# Antibody replacements at a loop and strand surface of MazF

A tryptophan, the only one in the target, lay in a loop at this site on the mRNA interferase MazF from Actinomycetes. Around it, strands and loops presented hydrophobic, hydroxyl-bearing and charged side chains to an antibody Fv.

Target sequence: MTRSGGPPPQVLRGRIVAAVIDEELGEKYYLVVSNNRRNRRLDDFLAVRLTTSRKPDLDTIVTIDDPQSSWTGAVLCDDIVAIFKSEVTREEGALSPSTMSRVDQALRSALSL

Starting design: VH: QVQLVQSGAEVKKPGSSVKVSCKASGYISDDEAISWVRQAPGQGLEWIGGINIDDGEANYNAKFQGRVTITVDKSTTTAYMELSSLRSEDTAVYFCARGSLLRGPGSMEVWGQGTTVTVSS VL: DIQMTQSPSSLSASVGDRVTITCKASQSIGRKLAWYQQKPGKAPKFLIYAADNLESGVPDRFSGSGSGTDFTLTISSLQPEDFATYFCQQNENSELTFGQGTKLEIK

Predicted complex (target, then binder):
Amino acid sequence: MTRSGGPPPQVLRGRIVAAVIDEELGEKYYLVVSNNRRNRRLDDFLAVRLTTSRKPDLDTIVTIDDPQSSWTGAVLCDDIVAIFKSEVTREEGALSPSTMSRVDQALRSALSL
Amino acid sequence: QVQLVQSGAEVKKPGSSVKVSCKASGYISDDEAISWVRQAPGQGLEWIGGINIDDGEANYNAKFQGRVTITVDKSTTTAYMELSSLRSEDTAVYFCARGSLLRGPGSMEVWGQGTTVTVSS
Amino acid sequence: DIQMTQSPSSLSASVGDRVTITCKASQSIGRKLAWYQQKPGKAPKFLIYAADNLESGVPDRFSGSGSGTDFTLTISSLQPEDFATYFCQQNENSELTFGQGTKLEIK
Repeated sequence: MTRSGGPPPQVLRGRIVAAVIDEELGEKYYLVVSNNRRNRRLDDFLAVRLTTSRKPDLDTIVTIDDPQSSWTGAVLCDDIVAIFKSEVTREEGALSPSTMSRVDQALRSALSL
Repeated sequence: QVQLVQSGAEVKKPGSSVKVSCKASGYISDDEAISWVRQAPGQGLEWIGGINIDDGEANYNAKFQGRVTITVDKSTTTAYMELSSLRSEDTAVYFCARGSLLRGPGSMEVWGQGTTVTVSS
Repeated sequence: DIQMTQSPSSLSASVGDRVTITCKASQSIGRKLAWYQQKPGKAPKFLIYAADNLESGVPDRFSGSGSGTDFTLTISSLQPEDFATYFCQQNENSELTFGQGTKLEIK
């Protein structure tokens, strides 16, 4: 059991957390995409991974290109995972509203909504 | 917390090569880079180069053109920096450092203890 | 390449003082600037990334500010353990460069 010893981090949509969901994969950054009512009520939340991977131009992949952000890379909106709050190691910041708007569109595309 | 442990001090003759190792105490994420920085006695910090863990792509300071090679062995979680055609002005402490390619890319978050390389005849 | 110029090159201060160190880039680097602390005989210690983001475990008396070409590191109330050399570093392009350092000494 690899649970944090401190109080669980606050999990809010649009925030970035570090989590270990698979020991072989290791600690990765994840963007919280589930709504905040669910985030408050359940022991897990839905998230998508940030990556440095140079993926093809898919409408489900959002490049982080905000020059005012300390974050770079891409958001894999077609790879939605559930993460237990106990798997979160750190809360690390947030993406901008404009980037989140693009994430919203990518998630709709991934799910054909 | 992850630590970087470097190989021990080296005394080298001019014209020879040195290869410094830098071992991570845990795993190295594909979302990270390893950088090498040196500091000559009484001087500031000088970036030598770095390597992206994901694809093994290395970038070098032009000052070291043709003399430096940076590699990583993921299976042993060890990065290497080899500097050839050594000169007395290469006498310095050589540091490795790791940082995220996602959060503040180019920042050097965790540093090794340093390796002293002395070049003298 | 992008030249980073720190000022002052050294300064003396007393415990409890507010200290400001500046770093100037030869061209705009946006907010792509990090700060490091180095004590004699030790490796540099990471303090701040992206101009004003404090690394976990760094005391909150440290702060960073600036964008473009002009950046500052501030220590709001100097402590004995803060006497060190401080370096800025740009990461706008693939050829990273450091400032020449600012040595902070006890008065």

All structures, and every gain, loss or lack of change described here, were estimated by computation and not measured. The prefixes H: and L: mark the antibody's heavy and light chains, target residues have no prefix, and numbering is sequential along each chain. Each trial was compared with the reference, the best design up to that point.

At the start, H:Leu102 in CDR-H3 rested against Tyr29, Leu50, Thr51, Thr52 and Trp71, while H:Arg103 formed a salt bridge with Glu92. In CDR-H1, H:Asp31 paired with Lys28 and Arg49.

## The heavy-chain loops

Trial 1 changed H:aspartate 54 to arginine, and the model judged the design more likely to bind. In CDR-H2, the aspartate had only grazed Ser53. The arginine lay against it and hydrogen-bonded to Thr51 and Thr52. H:Asp31 also gained contacts with these threonines, while H:Leu101 lost its packing with Thr52. The longer side chain's hydrogen bonds apparently outweighed its closeness to the positive Lys28 and Arg49, and this design became the reference.

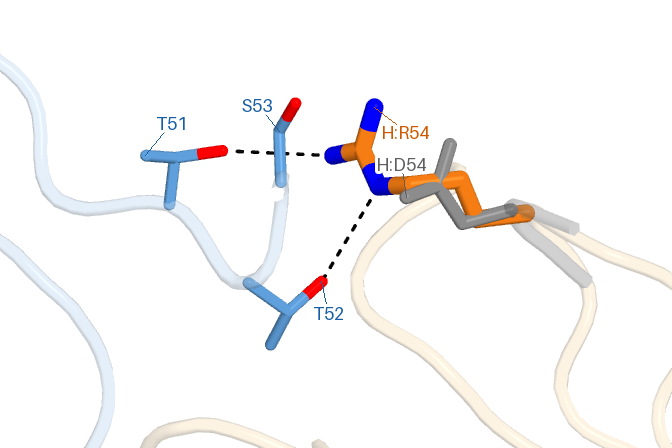
H:aspartate 54 to arginine, with the old side chain gray, the new one orange, and the target's Thr51, Thr52 and Ser53 blue. The close-ups each come from a single predicted structure, whose polar contacts are dashed; the text counts only contacts that most of the models share.

Trial 2 combined H:serine 29 to aspartate with H:proline 105 to histidine, and predicted binding became more likely. At H:29, a hydrogen bond to Lys28 became a salt bridge. Where the proline had touched Thr72, the histidine met Ser70 and hydrogen-bonded to the Ser69 backbone. H:Arg103 also gained a hydrogen bond to Tyr29, and L:Arg31 reached Gln68. Neither replacement could be credited alone, and both were carried forward.

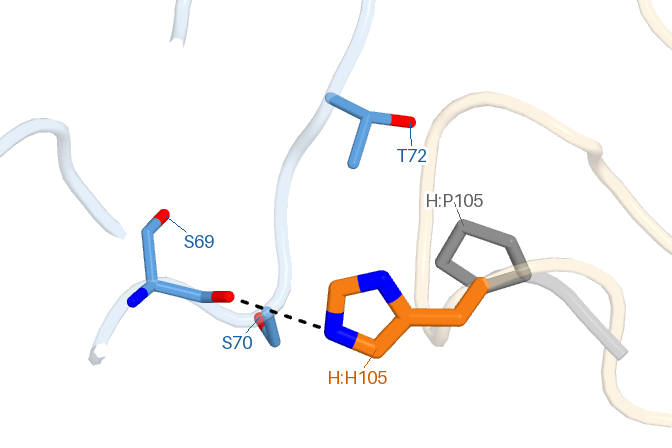
H:proline 105 to histidine, beside Ser69, Ser70 and Thr72.

In trial 3, H:leucine 102 to serine and H:glycine 104 to tyrosine gave a design far less likely to bind, by the model. Both original residues had made backbone hydrogen bonds, to Thr72 and Ser70 respectively, but the variant could not be placed reliably. Serine may have left the leucine's niche empty, or tyrosine may have crowded a close backbone approach. Neither was kept.

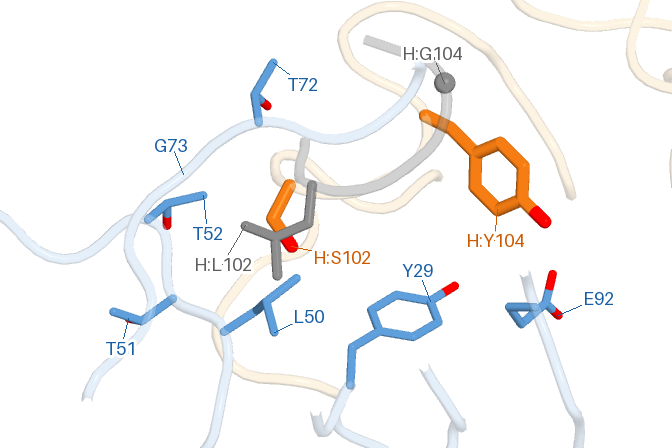
H:leucine 102 to serine and H:glycine 104 to tyrosine, overlaid on the reference pose near Tyr29, Leu50 and Thr72.

Trial 4 changed H:glutamate 32 to arginine and H:arginine 54 to glycine, lowering the modelled likelihood of binding. H:Arg32 formed a salt bridge with Glu27, where the glutamate had had no stable partner. Glycine, however, gave up the contacts with Thr51, Thr52 and Ser53, which probably cost more than the new bridge returned. The reference stood.

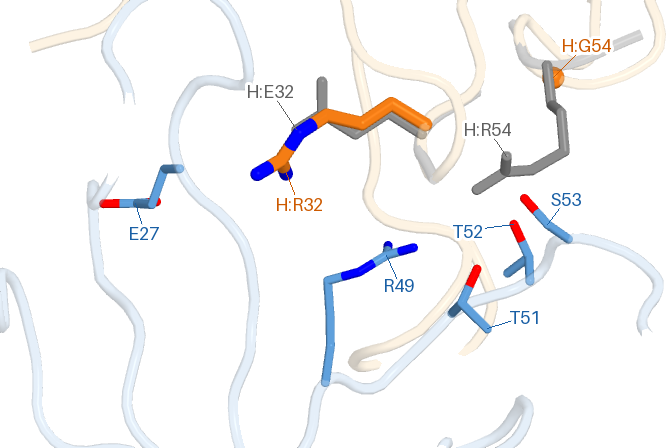
H:arginine 54 to glycine and H:glutamate 32 to arginine, with Glu27, Arg49 and Thr51 to Ser53.

Trial 5, H:tyrosine 27 to valine, left the design about as likely to bind in the model. The tyrosine had leaned on Gly26 and hydrogen-bonded to the Glu27 backbone, whereas valine made no lasting contact. These interactions therefore seemed dispensable, although the reference retained tyrosine.

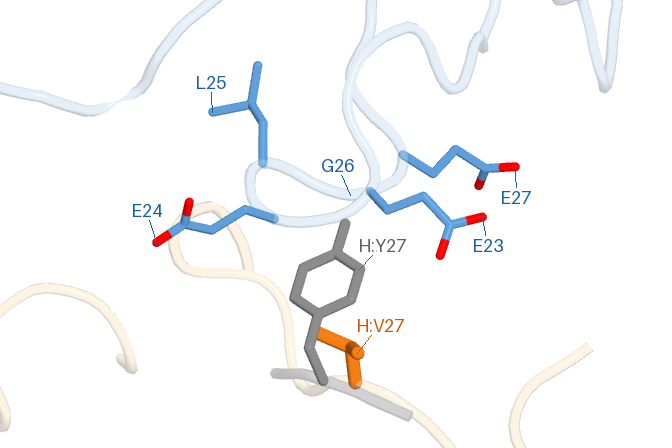
H:tyrosine 27 to valine, beside the stretch from Glu23 to Glu27.

Trial 6 paired H:aspartate 29 to glutamate with H:arginine 54 to tyrosine, and the model found binding much less likely. Glutamate preserved the salt bridge to Lys28, though not the packing against it. Tyrosine still touched Ser53 but lacked the hydrogen bonds to Thr51 and Thr52. Their loss plausibly contributed, but the contacts did not fully explain so large a drop. The pair was discarded.

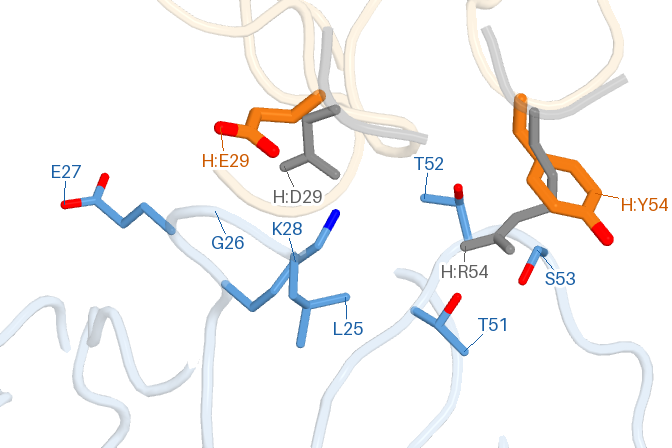
H:arginine 54 to tyrosine and H:aspartate 29 to glutamate, near Lys28 and Thr51 to Ser53.

With H:aspartate 29 to asparagine in trial 7, the predicted chance of binding was essentially unchanged. The neutral amide traded the Lys28 salt bridge for a hydrogen bond to the Glu27 backbone, while H:Tyr27 lost its own bond there. A negative charge at H:29 thus appeared optional, though aspartate stayed.

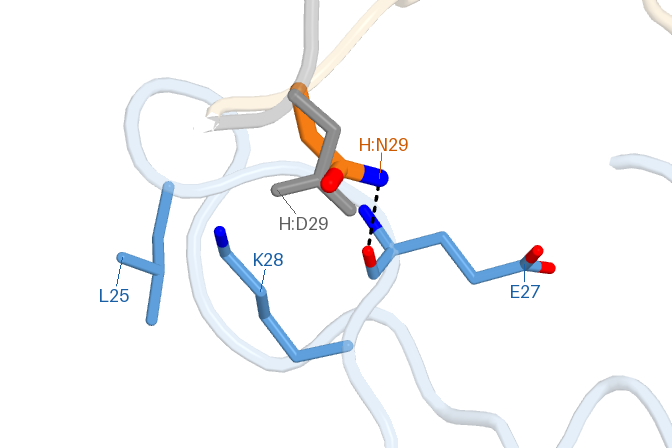
H:aspartate 29 to asparagine, with Leu25, Glu27 and Lys28.

## Around Trp71 and Thr52

Trial 8 changed H:arginine 103 to proline and made modelled binding far less likely. The arginine had lain against Tyr29 and Trp71 while pairing with Glu92, and the variant had no dependable pose. Proline offers neither that reach nor that charge, and its ring may also have distorted CDR-H3. It was dropped.

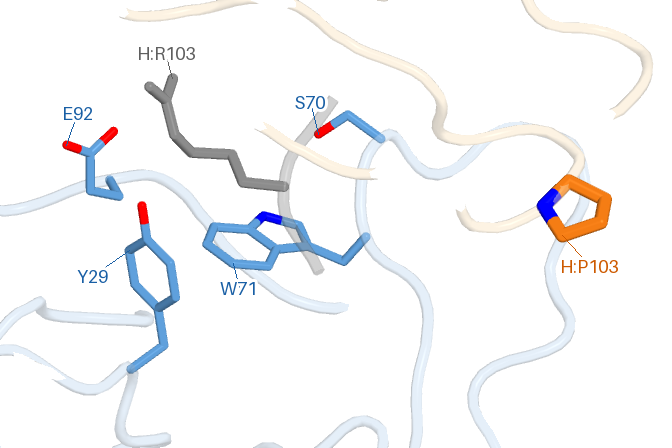
H:arginine 103 to proline, overlaid on the reference pose with Tyr29, Ser70, Trp71 and Glu92.

After H:leucine 102 to tryptophan in trial 9, the design was much less likely to bind, by the model. No trustworthy arrangement replaced the leucine's fit between Tyr29, Leu50 and Trp71. The indole was probably too bulky, suggesting that shape mattered as well as hydrophobicity. Leucine remained.

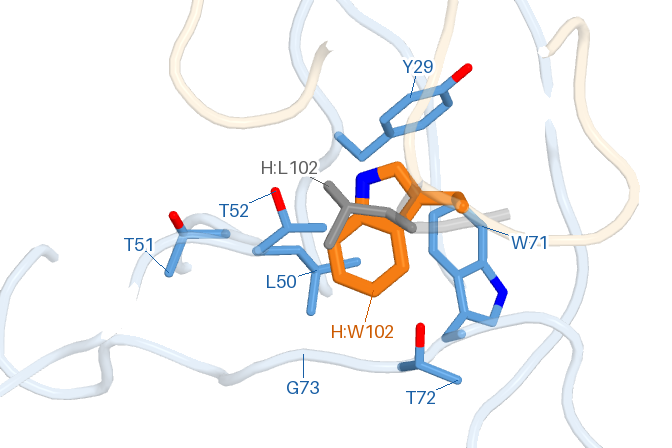
H:leucine 102 to tryptophan, among Tyr29, Leu50, Thr51, Thr52 and Trp71.

Trial 10 introduced H:arginine 103 to lysine and H:glycine 104 to aspartate, and the computed likelihood of binding fell. Lysine held on to Trp71 and the Glu92 salt bridge and gained a backbone hydrogen bond to Ser70, but lost Tyr29. Aspartate merely brushed Ser70, without the glycine's backbone bond, and H:Asp31 lost its bridge to Lys28. Keeping the positive charge was evidently not enough in this pair, which was set aside.

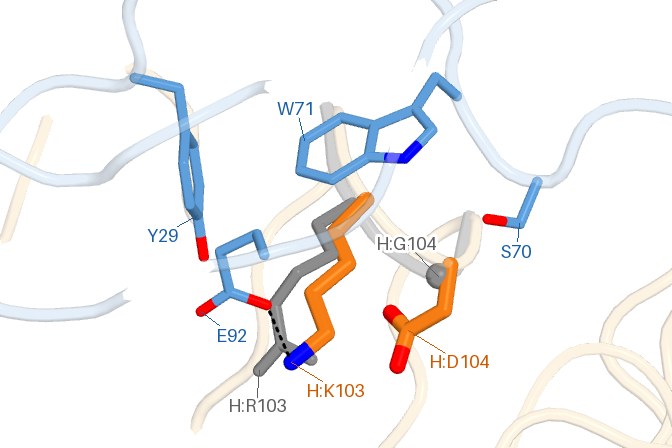
H:arginine 103 to lysine and H:glycine 104 to aspartate, with Tyr29, Ser70, Trp71 and Glu92.

In trial 11, H:arginine 54 to serine was predicted to be less likely to bind. The short serine made no stable contact where arginine had reached Thr51, Thr52 and Ser53. This single replacement supported the inference that those contacts were worth the nearby like charge, and arginine was retained.

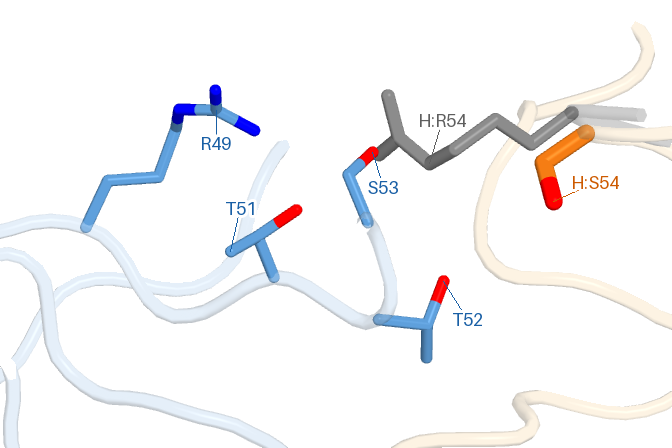
H:arginine 54 to serine, beside Arg49, Thr51, Thr52 and Ser53.

Trial 12 joined H:leucine 102 to phenylalanine with H:arginine 103 to asparagine, and binding became far less likely in the model. The variant's placement was uncertain. Phenylalanine may have fitted the leucine's niche poorly, and the short, neutral asparagine could not form a salt bridge with Glu92. Neither was adopted.

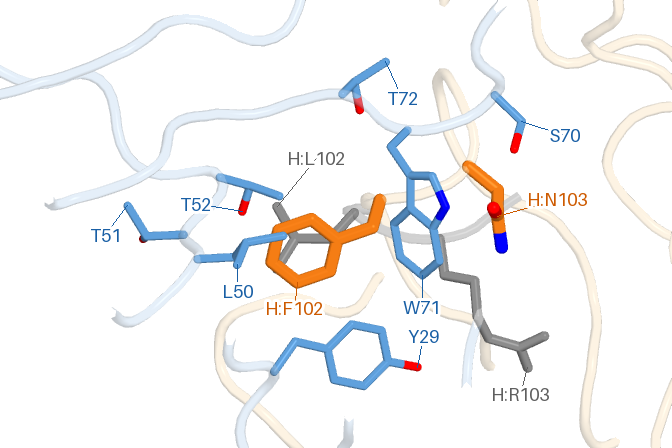
H:leucine 102 to phenylalanine and H:arginine 103 to asparagine, near Tyr29, Leu50 and Trp71.

Trial 13, H:aspartate 30 to tryptophan with H:histidine 105 to glutamine, sharply reduced the predicted likelihood of binding. The aspartate had only skimmed Lys28 and Thr52, while the histidine had engaged Ser69 and Ser70. With no reliable structure for the variant, the cause remained unclear, and the reference was unchanged.

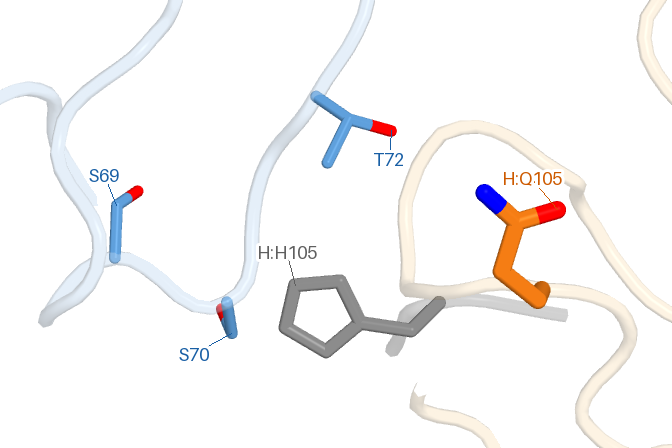
H:histidine 105 to glutamine, overlaid on the reference pose with Ser69, Ser70 and Thr72.

Trial 14 changed H:aspartate 31 to glutamate and H:arginine 103 to glycine, a variant the model rated far less likely to bind. H:Asp31 had linked Lys28 with Thr51 and Thr52, a geometry that a longer side chain might upset. Glycine also removed the side chain spanning Trp71 and Glu92. No convincing pose emerged to separate these effects, and both replacements were dropped.

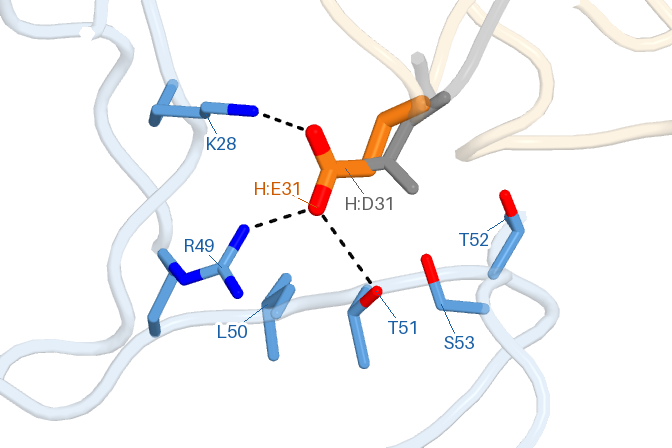
H:aspartate 31 to glutamate, near Lys28, Arg49, Thr51 and Thr52.

## The light-chain edge and the heavy-chain contacts

In trial 15, H:aspartate 31 to glycine and L:tyrosine 49 to arginine left the design much less likely to bind, by the model. Glycine removed the carboxylate facing Lys28 and Thr52, while arginine put a charge where a framework ring had rested on Ser70. Either could have been responsible, since the complex was not predicted with confidence. Neither was kept.

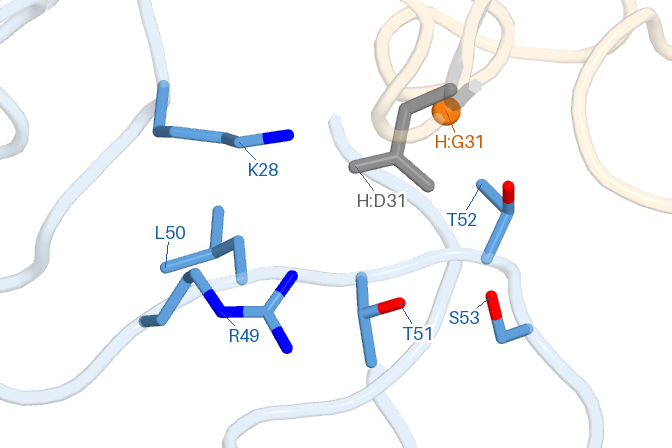
H:aspartate 31 to glycine, near Lys28, Arg49, Thr51 and Thr52.

Trial 16 combined H:histidine 105 to alanine with L:glycine 30 to tyrosine, and the model found the design more likely to bind. Alanine gave up the Ser69 hydrogen bond and only grazed Ser70 and Thr72. In CDR-L1, where glycine had made no lasting contact, tyrosine settled against Pro67. The hydrogen bond from H:Arg103 to Tyr29 and the contact of L:Arg31 with Gln68 were lost. Aromatic rings pack well against proline, which may explain the gain, but neither replacement was tested alone. Both entered the reference.

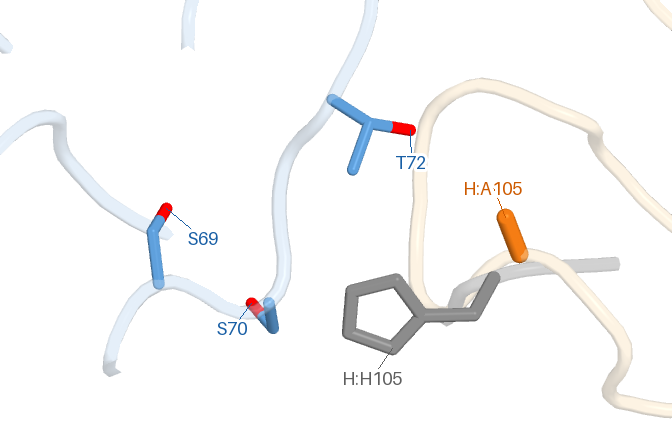
H:histidine 105 to alanine, beside Ser69, Ser70 and Thr72.

Trial 17 changed H:alanine 58 to threonine and H:arginine 103 to proline, making predicted binding far less likely. H:Ala58 had made no consistent target contact, and the variant could not be positioned reliably. Because proline alone had a similar effect in trial 8, it probably sufficed here too. The pair was not retained.

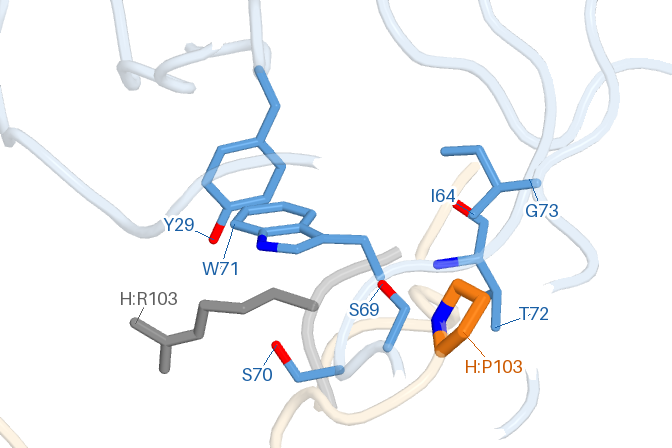
H:arginine 103 to proline, overlaid on the reference pose near Tyr29, Ser70 and Trp71.

## The whole interface

The best design came from trial 16 and carried H:Asp29, H:Arg54, H:Ala105 and L:Tyr30. By the model, it was far more likely to bind than the starting design, and its interface was predicted with confidence.

Final design: VH: QVQLVQSGAEVKKPGSSVKVSCKASGYIDDDEAISWVRQAPGQGLEWIGGINIRDGEANYNAKFQGRVTITVDKSTTTAYMELSSLRSEDTAVYFCARGSLLRGAGSMEVWGQGTTVTVSS VL: DIQMTQSPSSLSASVGDRVTITCKASQSIYRKLAWYQQKPGKAPKFLIYAADNLESGVPDRFSGSGSGTDFTLTISSLQPEDFATYFCQQNENSELTFGQGTKLEIK

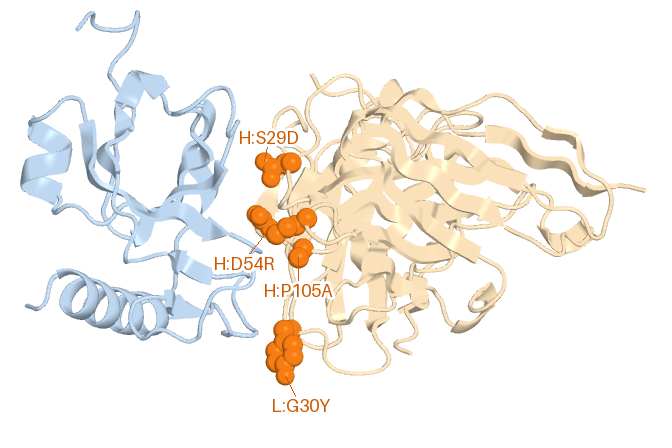
The final complex, with the target pale blue, the binder pale orange and the side chains that differ from the start as orange spheres.

The predictions favored a CDR-H3 with a medium-sized aliphatic leucine at H:102, an arginine at H:103 to lie along Trp71 and reach Glu92, and glycine at H:104 against the Ser70 backbone. Around Thr51 and Thr52, they favored a long hydrogen-bond donor, arginine, at H:54 and a short acid at H:31. An aromatic ring at L:30 together with a small residue at H:105 suited the loop beginning at Pro67. The evidence for H:31, H:104, H:105 and L:30 came only from paired replacements, while H:27 tolerated valine and H:29 asparagine. The predictions argued against proline at H:103, tryptophan at H:102 and short side chains at H:54, and, less directly, against serine or phenylalanine at H:102 and small neutral residues at H:103.